Interviewer: The target is a protease complex subunit PrcB family protein from Eubacteriales: MVKENKEKTGDIEYTVVKEEELPKELQKQIEQKKEDPMKISYGDQGMLYIVRGYGEKDTEGYQAEVRELYETKNAIYIRTYLKGPESEEEAKEKKTCPYVAVKMPYSAKKIRFDE

The starting nanobody is: QLQLVESGGGLVQPGGSLRLSCEASGSTFSTYAMAWYRQAPGKQRELVAWITSTGYTYYADSVKGRFTISRDNAKNTVYLQMNSLRPEDTAIYYCAAFLHWGEDHTEHWGKGTPVTVSS

Structure prediction before any mutation:
């Protein structure tokens, strides 16, 4: 029997980060990968950045959001969610690559992306 | 491939000092964040300190002000200077290396070096 302990041991202080505030190397990784779904982490200057991207969409109006970000003894768990356009006016035809990025204090723990 | 070997553990009296070393062999040491963990008998392994590839540091609350992590990339070595040692610092100390890059998380562990703090 394989046992994974998801028991939360603490909250994580994190900030949602706008693209222009991300480290330049992480911006390059996102630009290269954003047309496909992506699950990225990146350590820089005492911070750990976590990115979840949902690939290319044919319209505006998508927003990727963080639902949970917590740690267990063995891992960091992040659960994200893609909110679609709320109306036909918001769903203007345009190729977009929705993603969300957060930063937190650096951690050596493995990151698990839940849905 | 990164391999890690710890040294410097031993027996010391309360209030004493030890310096742990962890020498890495293989390429790319300078790109890893390095950490020290410890595990006392019957307890879970816990983070003691880490230092990023660029020199940023973190310390667990229980060791702040007493322990100092440092690295020397020219020697492929990370250190833990442990001062004002207490019996509760008794544990096996493990060196670890971590890299968060793209979609991968990479980790390497040493075999550990025992530290005993006792009268």
């Amino acid at each position: 029997m394989v046992k994974e302990n998801k028991e939360k041991t603490g909250d994580i202080e994190y900030t949602v980060v706008k693209e222009e505030e991300l480290p330049k190397e992480l911006q390059k990784q996102i630009e290269q990968k954003k047309e496909d779904p992506m699950k990225i982490s990146y350590g820089d200057q005492g911070m750990l950045y976590i990115v979840r991207g949902y690939g290319e969409k044919d319209t505006e109006g998508y927003q990727a959001e963080v639902r949970e970000l917590y740690e267990t003894k063995n891992a960091i768990y992040i659960r994200t969610y893609l909110k679609g356009p709320e109306s036909e006016e918001e769903a203007k035809e345009k190729k977009t690559c929705p993603y969300v990025a957060v930063k937190m204090p650096y951690s050596a723990k493995k990151i698990r992306f839940d849905e | 491939q990164l391999q890690l070997v710890e040294s410097g553990g031993g027996l010391v009296q309360p209030g004493g000092s030890l310096r742990l070393s962890c020498e890495a062999s293989g390429s790319t040491f300078s790109t890893y964040a390095m950490a020290w963990y410890r595990q006392a008998p019957g307890k879970q392994r816990e983070l003691v300190a880490w230092i990023t590839s660029t020199g940023y540091t973190y310390y667990a609350d229980s060791v702040k002000g007493r322990f100092t992590i440092s690295r020397d990339n020219a020697k492929n070595t990370v250190y833990l200077q442990m001062n004002s040692l207490r019996p509760e610092d008794t544990a096996i100390y493990y060196c670890a290396a971590f890299l968060h890059w793209g979609e991968d998380h990479t980790e390497h562990w040493g075999k550990g070096t025992p530290v005993t703090v006792s009268s």

Designer: All structures and effects on binding here are computed, not measured.

Interviewer: Numbering each chain sequentially, what do the binder swaps T52F and T54G do? Thr52 rests against target Tyr106, and Thr54 grazes target Gln45.

Designer: They are predicted to boost binding greatly, so this variant becomes the template for further swaps. Phe52 spans target Gln45, Gly46 and Tyr106, while Gly54 stays peripheral. Binder Trp50 gains contact with target Ala108, and binder His100 forms a backbone hydrogen bond with target Gly43. The new ring probably bridges two target loops, though neither swap is tested alone.

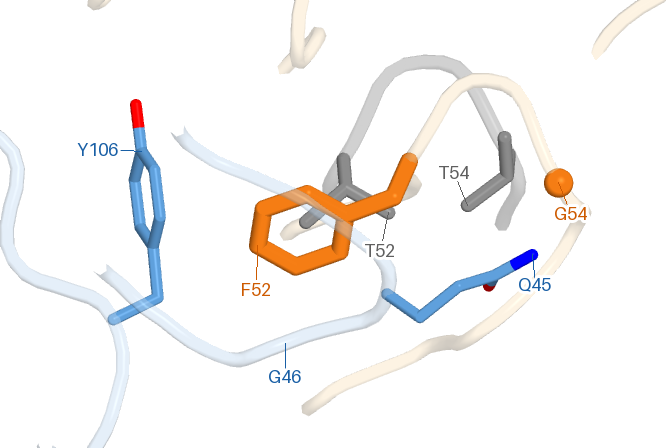
T52F and T54G near target Gln45, Gly46 and Tyr106, with old side chains gray, new ones orange and target residues blue. Only one of the repeated predictions is pictured each time, with dashes for its possible hydrogen bonds; the text follows the consensus of the predictions, so the two can differ.

Interviewer: What about F52N with G55A, changing that ring and a glycine that brushes target Gln45?

Designer: The calculation strongly disfavors them and finds no reliable pose. Small, polar Asn probably cannot cover the surface that Phe does.

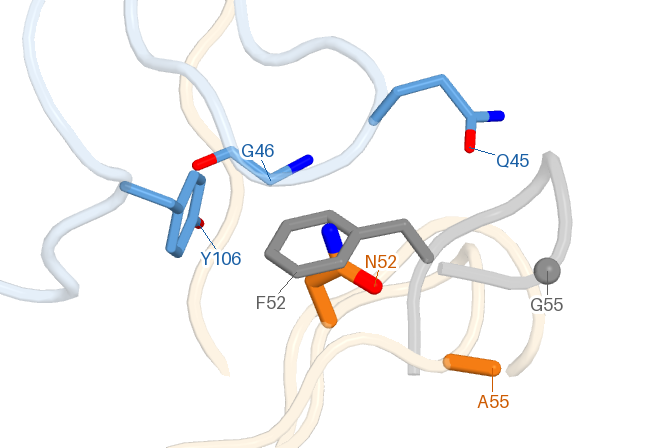
F52N and G55A near target Gln45, Gly46 and Tyr106.

Interviewer: And G102T with E103K? The Gly102 backbone hydrogen-bonds to target Gln29 and Ser41, while Glu103 skims target Lys39 and Ile40.

Designer: This variant is far less likely to bind, by the model, and its placement is uncertain. Branched Thr may hinder the backbone's approach, and the new Lys may repel target Lys39.

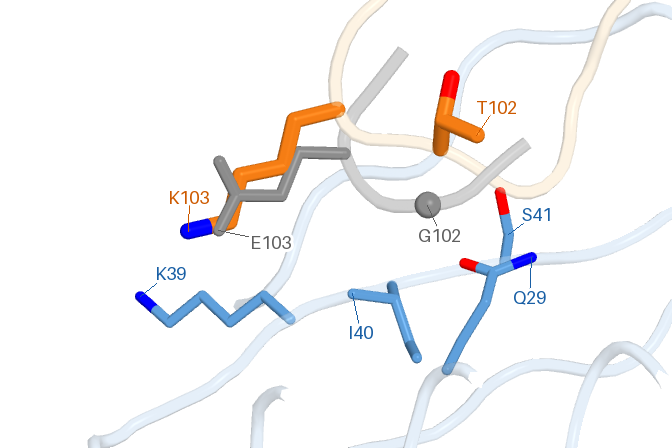
G102T and E103K laid onto the template's pose, near target Gln29, Lys39, Ile40 and Ser41.

Interviewer: How do F52Q and W101Q fare? Phe52 lies across the two target loops, and Trp101 against target Glu25, Gln29 and Tyr42.

Designer: They are predicted to impair binding severely. No dependable complex emerges, plausibly because flexible amides replace two broad packing surfaces.

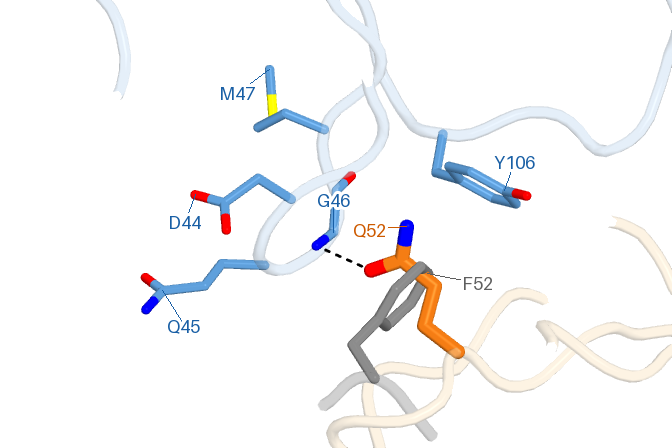
F52Q near target Gln45, Gly46 and Tyr106.

Interviewer: What of G102D with H105D? Gly102 pairs with target Ser41. His105 hydrogen-bonds to the target's Ala108 backbone and leans on its Lys109 and Lys110.

Designer: Predicted binding diminishes sharply, with no trustworthy pose. An acid might seem suited to those lysines, but any attraction may be outweighed by losing the ring or crowding binder position 102.

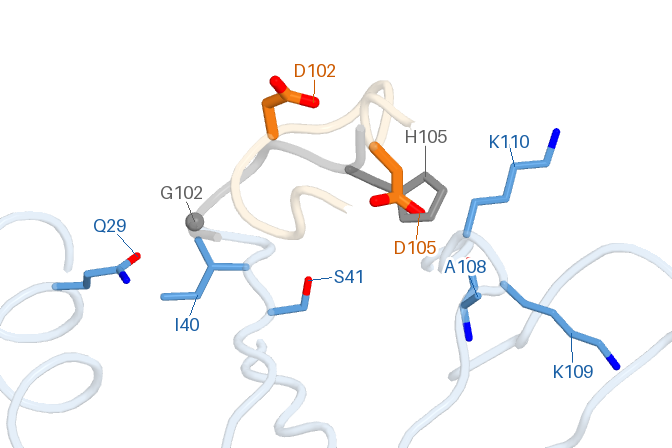
G102D and H105D laid onto the template's pose, near target Gln29, Ser41, Ala108, Lys109 and Lys110.

Interviewer: And W50Y with Y56R? Trp50 contacts target Tyr106 and Ala108, and Tyr56 covers target Gln45 and Gly46.

Designer: The pair is heavily disfavored by the calculation. Tyr50 only grazes target Ser107 and Ala108, and Arg56 hardly reaches target Gly46. Thinner packing on both loops is the likely cause.

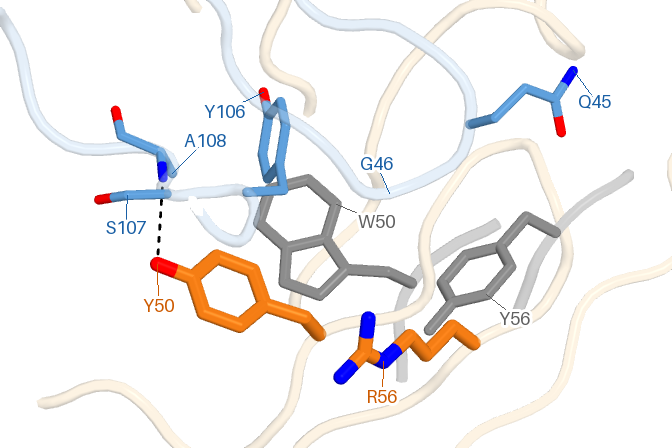
W50Y and Y56R near target Gln45, Gly46, Tyr106 and Ala108.

Interviewer: What happens with G54R and D104I? Gly54 brushes target Gln45, and Asp104 has no lasting target contact.

Designer: They are predicted to improve binding, and both enter the template. Arg54 forms a salt bridge with target Asp44, and both packs against target Gln45 and hydrogen-bonds to it through the binder backbone. Ile104 finds no steady partner, so Arg is the likelier contributor, although the pair cannot establish that.

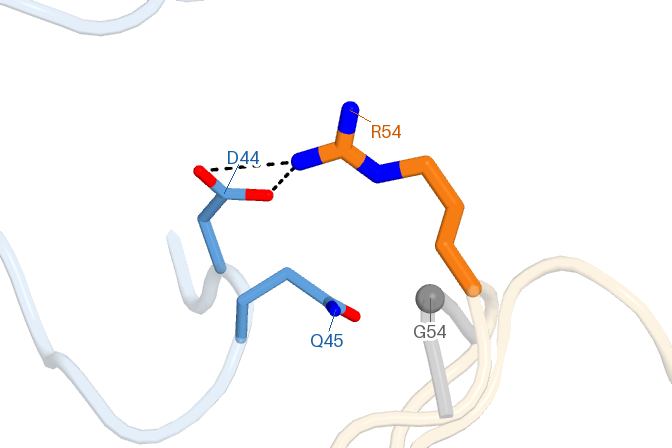
G54R near target Asp44 and Gln45.

Interviewer: How about W50I and Y56W? Trp50 still meets target Tyr106 and Ala108, and Tyr56 target Gln45 and Gly46.

Designer: By the model, binding becomes much less likely. Trp56 keeps the tyrosine's partners, but Ile50 loses target Ala108, and binder His100 rearranges its hydrogen bonds. Ile may be too short to replace the indole ring.

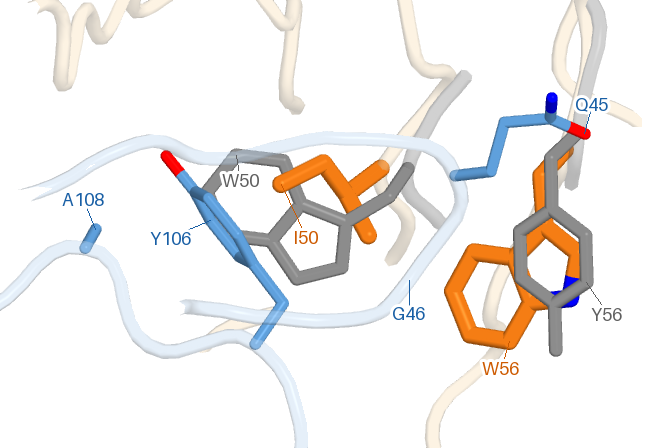
W50I and Y56W near target Gln45, Gly46, Tyr106 and Ala108.

Interviewer: And F52L with G102A, at the ring on target Tyr106 and the glycine bonded to target Gln29 and Ser41?

Designer: These are predicted to diminish binding greatly, leaving the pose unresolved. Leu is hydrophobic but lacks a flat face, and even a methyl group may disturb the backbone at binder position 102.

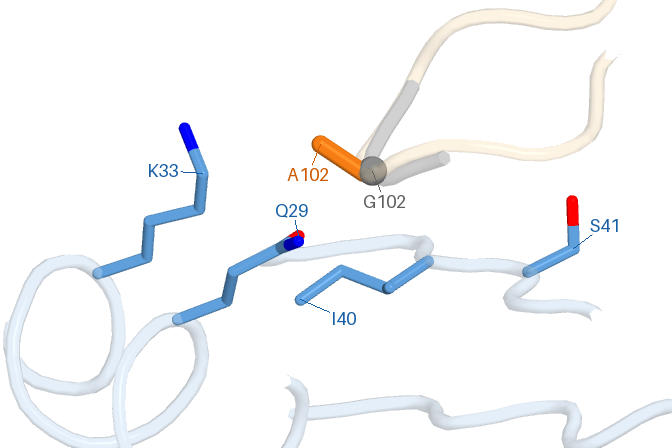
G102A near target Gln29, Lys33, Ile40 and Ser41.

Interviewer: What about F52T with H105W? Phe52 bridges the target loops, and His105 lies along target Ala108 to Lys110.

Designer: The calculation disfavors this variant by a wide margin and cannot place it reliably. Thr presumably gives up the ring's reach, while Trp may be too bulky for the histidine's site.

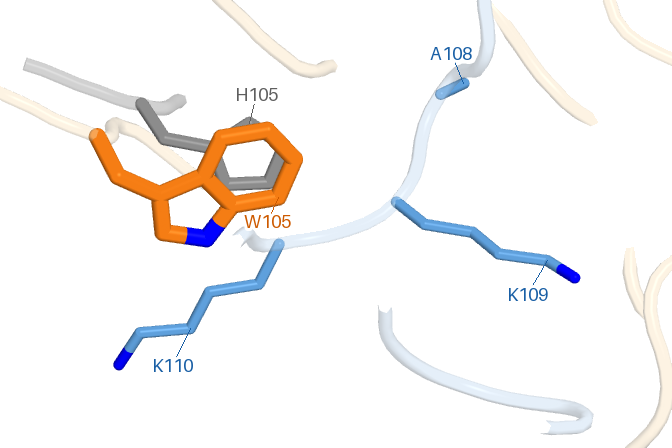
H105W near target Ala108, Lys109 and Lys110.

Interviewer: And A33F with F52Y? Ala33 just reaches target Tyr106, which Phe52 covers along with target Gln45 and Gly46.

Designer: Predicted binding is badly impaired. Phe33 meets target Gly43, Asp44 and Tyr106, and Tyr52 shifts to target Asp44 and Gln45. Binder His100 gains contacts, but binder Arg54 loses its salt bridge and Trp50 its contact with target Ala108. The added bulk seems to displace useful interactions.

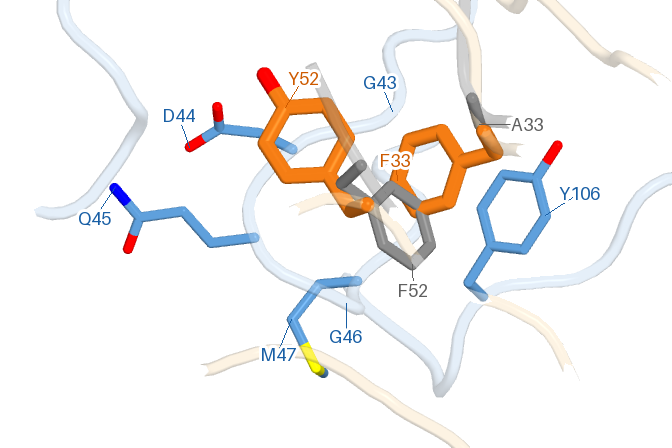
A33F and F52Y near target Gly43, Asp44, Gln45 and Tyr106.

Interviewer: What do R54H and Y56N do? Arg54 engages target Asp44 and Gln45, and Tyr56 target Gln45 and Gly46.

Designer: They make binding far less likely, by the model. Both new residues touch only target Gln45, which binder Phe52 no longer covers. Losing the salt bridge and a ring together probably loosens the hold on this loop.

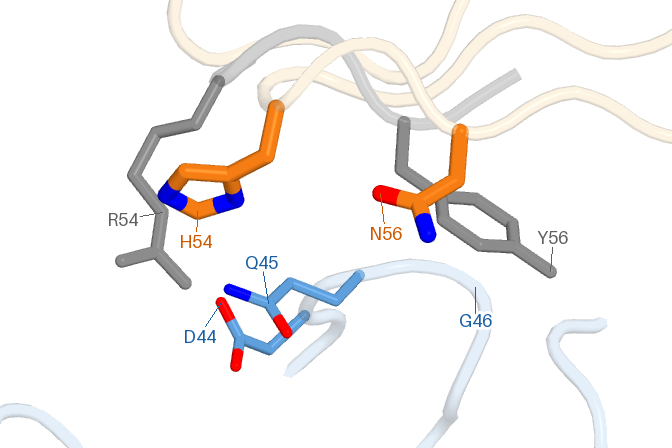
R54H and Y56N near target Asp44, Gln45 and Gly46.

Interviewer: And R54E with Y56R, starting from those same contacts?

Designer: They are predicted to diminish binding, though less steeply. Glu54 puts a like charge near target Asp44, and Arg56 scarcely meets target Gln45. Glu54 does pack against that glutamine and hydrogen-bond to its backbone, but the contacts don't fully explain the milder loss.

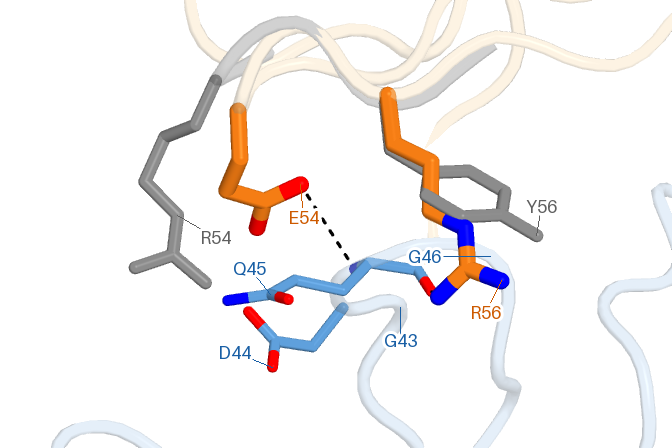
R54E and Y56R near target Asp44, Gln45 and Gly46.

Interviewer: How do W101H and G102Q fare? Trp101 sits against target Gln29 and Tyr42, and Gly102 bonds to target Gln29 and Ser41.

Designer: They are strongly disfavored by the calculation. His101 makes only glancing contacts. Gln102 keeps the backbone pairing with target Ser41 and reaches target Lys33, but loses the bond to target Gln29. A side chain can therefore fit there, and the smaller ring next door may share the blame.

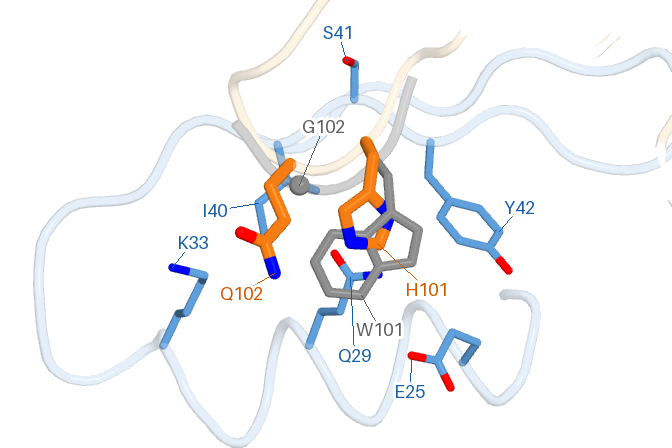
W101H and G102Q near target Gln29, Lys33, Ser41 and Tyr42.

Interviewer: What of H100Y with G102L? Alongside that glycine's backbone bonds, His100 nestles among target Ser41, Tyr42, Leu48, Tyr106 and Ala108, hydrogen-bonding to target Gly43, Tyr106 and Lys109.

Designer: The swaps are predicted to impair binding greatly, and no credible pose remains. Tyr may overfill the histidine's niche, and Leu may obstruct the backbone pairing.

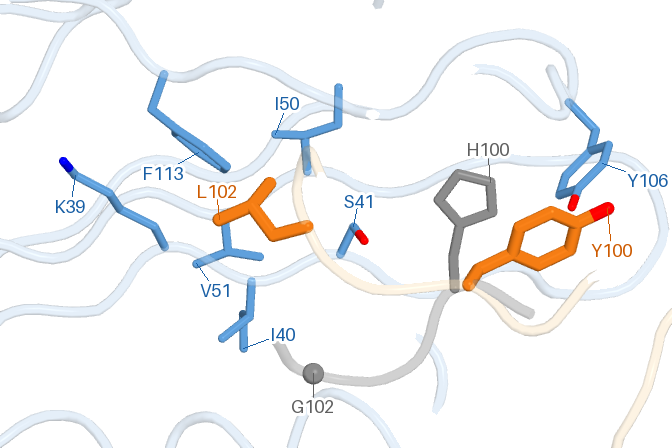
H100Y and G102L laid onto the template's pose, near target Lys39, Ile40, Ser41 and Tyr106.

Interviewer: And G55Q with F98Y? Gly55 skims target Gln45, and Phe98 rests on target Ala108.

Designer: The model finds this variant much less likely to bind. Without a settled pose, contacts offer no explanation. Perhaps the binder loop needs glycine's flexibility, or the added hydroxyl is costly to bury.

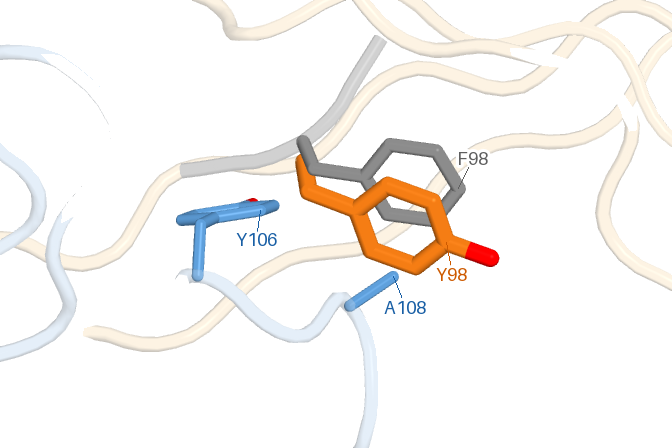
F98Y near target Tyr106 and Ala108.

Interviewer: Which design comes out best overall?

Designer: The template carrying T52F, T54R and D104I relative to the start. The calculation favors it greatly over that start, with moderate confidence in its interface.

Its sequence is: QLQLVESGGGLVQPGGSLRLSCEASGSTFSTYAMAWYRQAPGKQRELVAWIFSRGYTYYADSVKGRFTISRDNAKNTVYLQMNSLRPEDTAIYYCAAFLHWGEIHTEHWGKGTPVTVSS

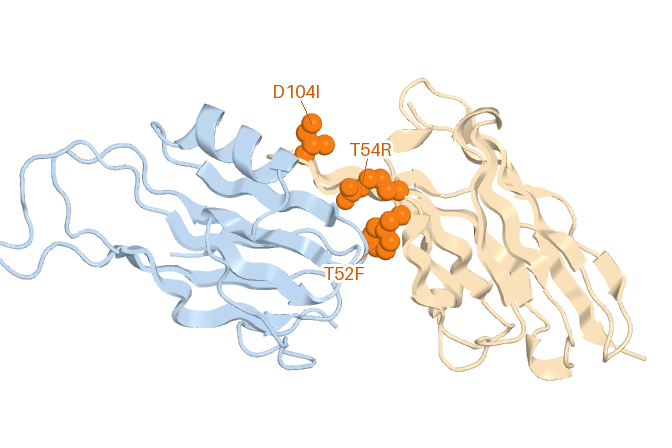
The final complex, with the target pale blue, the binder pale orange and side chains that differ from the start as orange spheres.

Interviewer: What does this target want from a binder?

Designer: The predictions favor aromatic cover on two target loops. Binder Trp50, Phe52, Tyr56 and Phe98 together pack against target Gln45, Gly46, Tyr106 and Ala108, while binder Arg54 offers a positive charge to target Asp44. In the binder's CDR3, they favor histidines that both pack and hydrogen-bond at 100 and 105, a broad Trp at 101, and Gly at 102 for backbone bonds to target Gln29 and Ser41.

Because the swaps come in pairs, individual preferences remain inferences. Still, the predictions argue against shrinking those rings, replacing them with amides or charges, crowding binder positions 33 and 52, or giving the binder's Gly55 or Gly102 a side chain.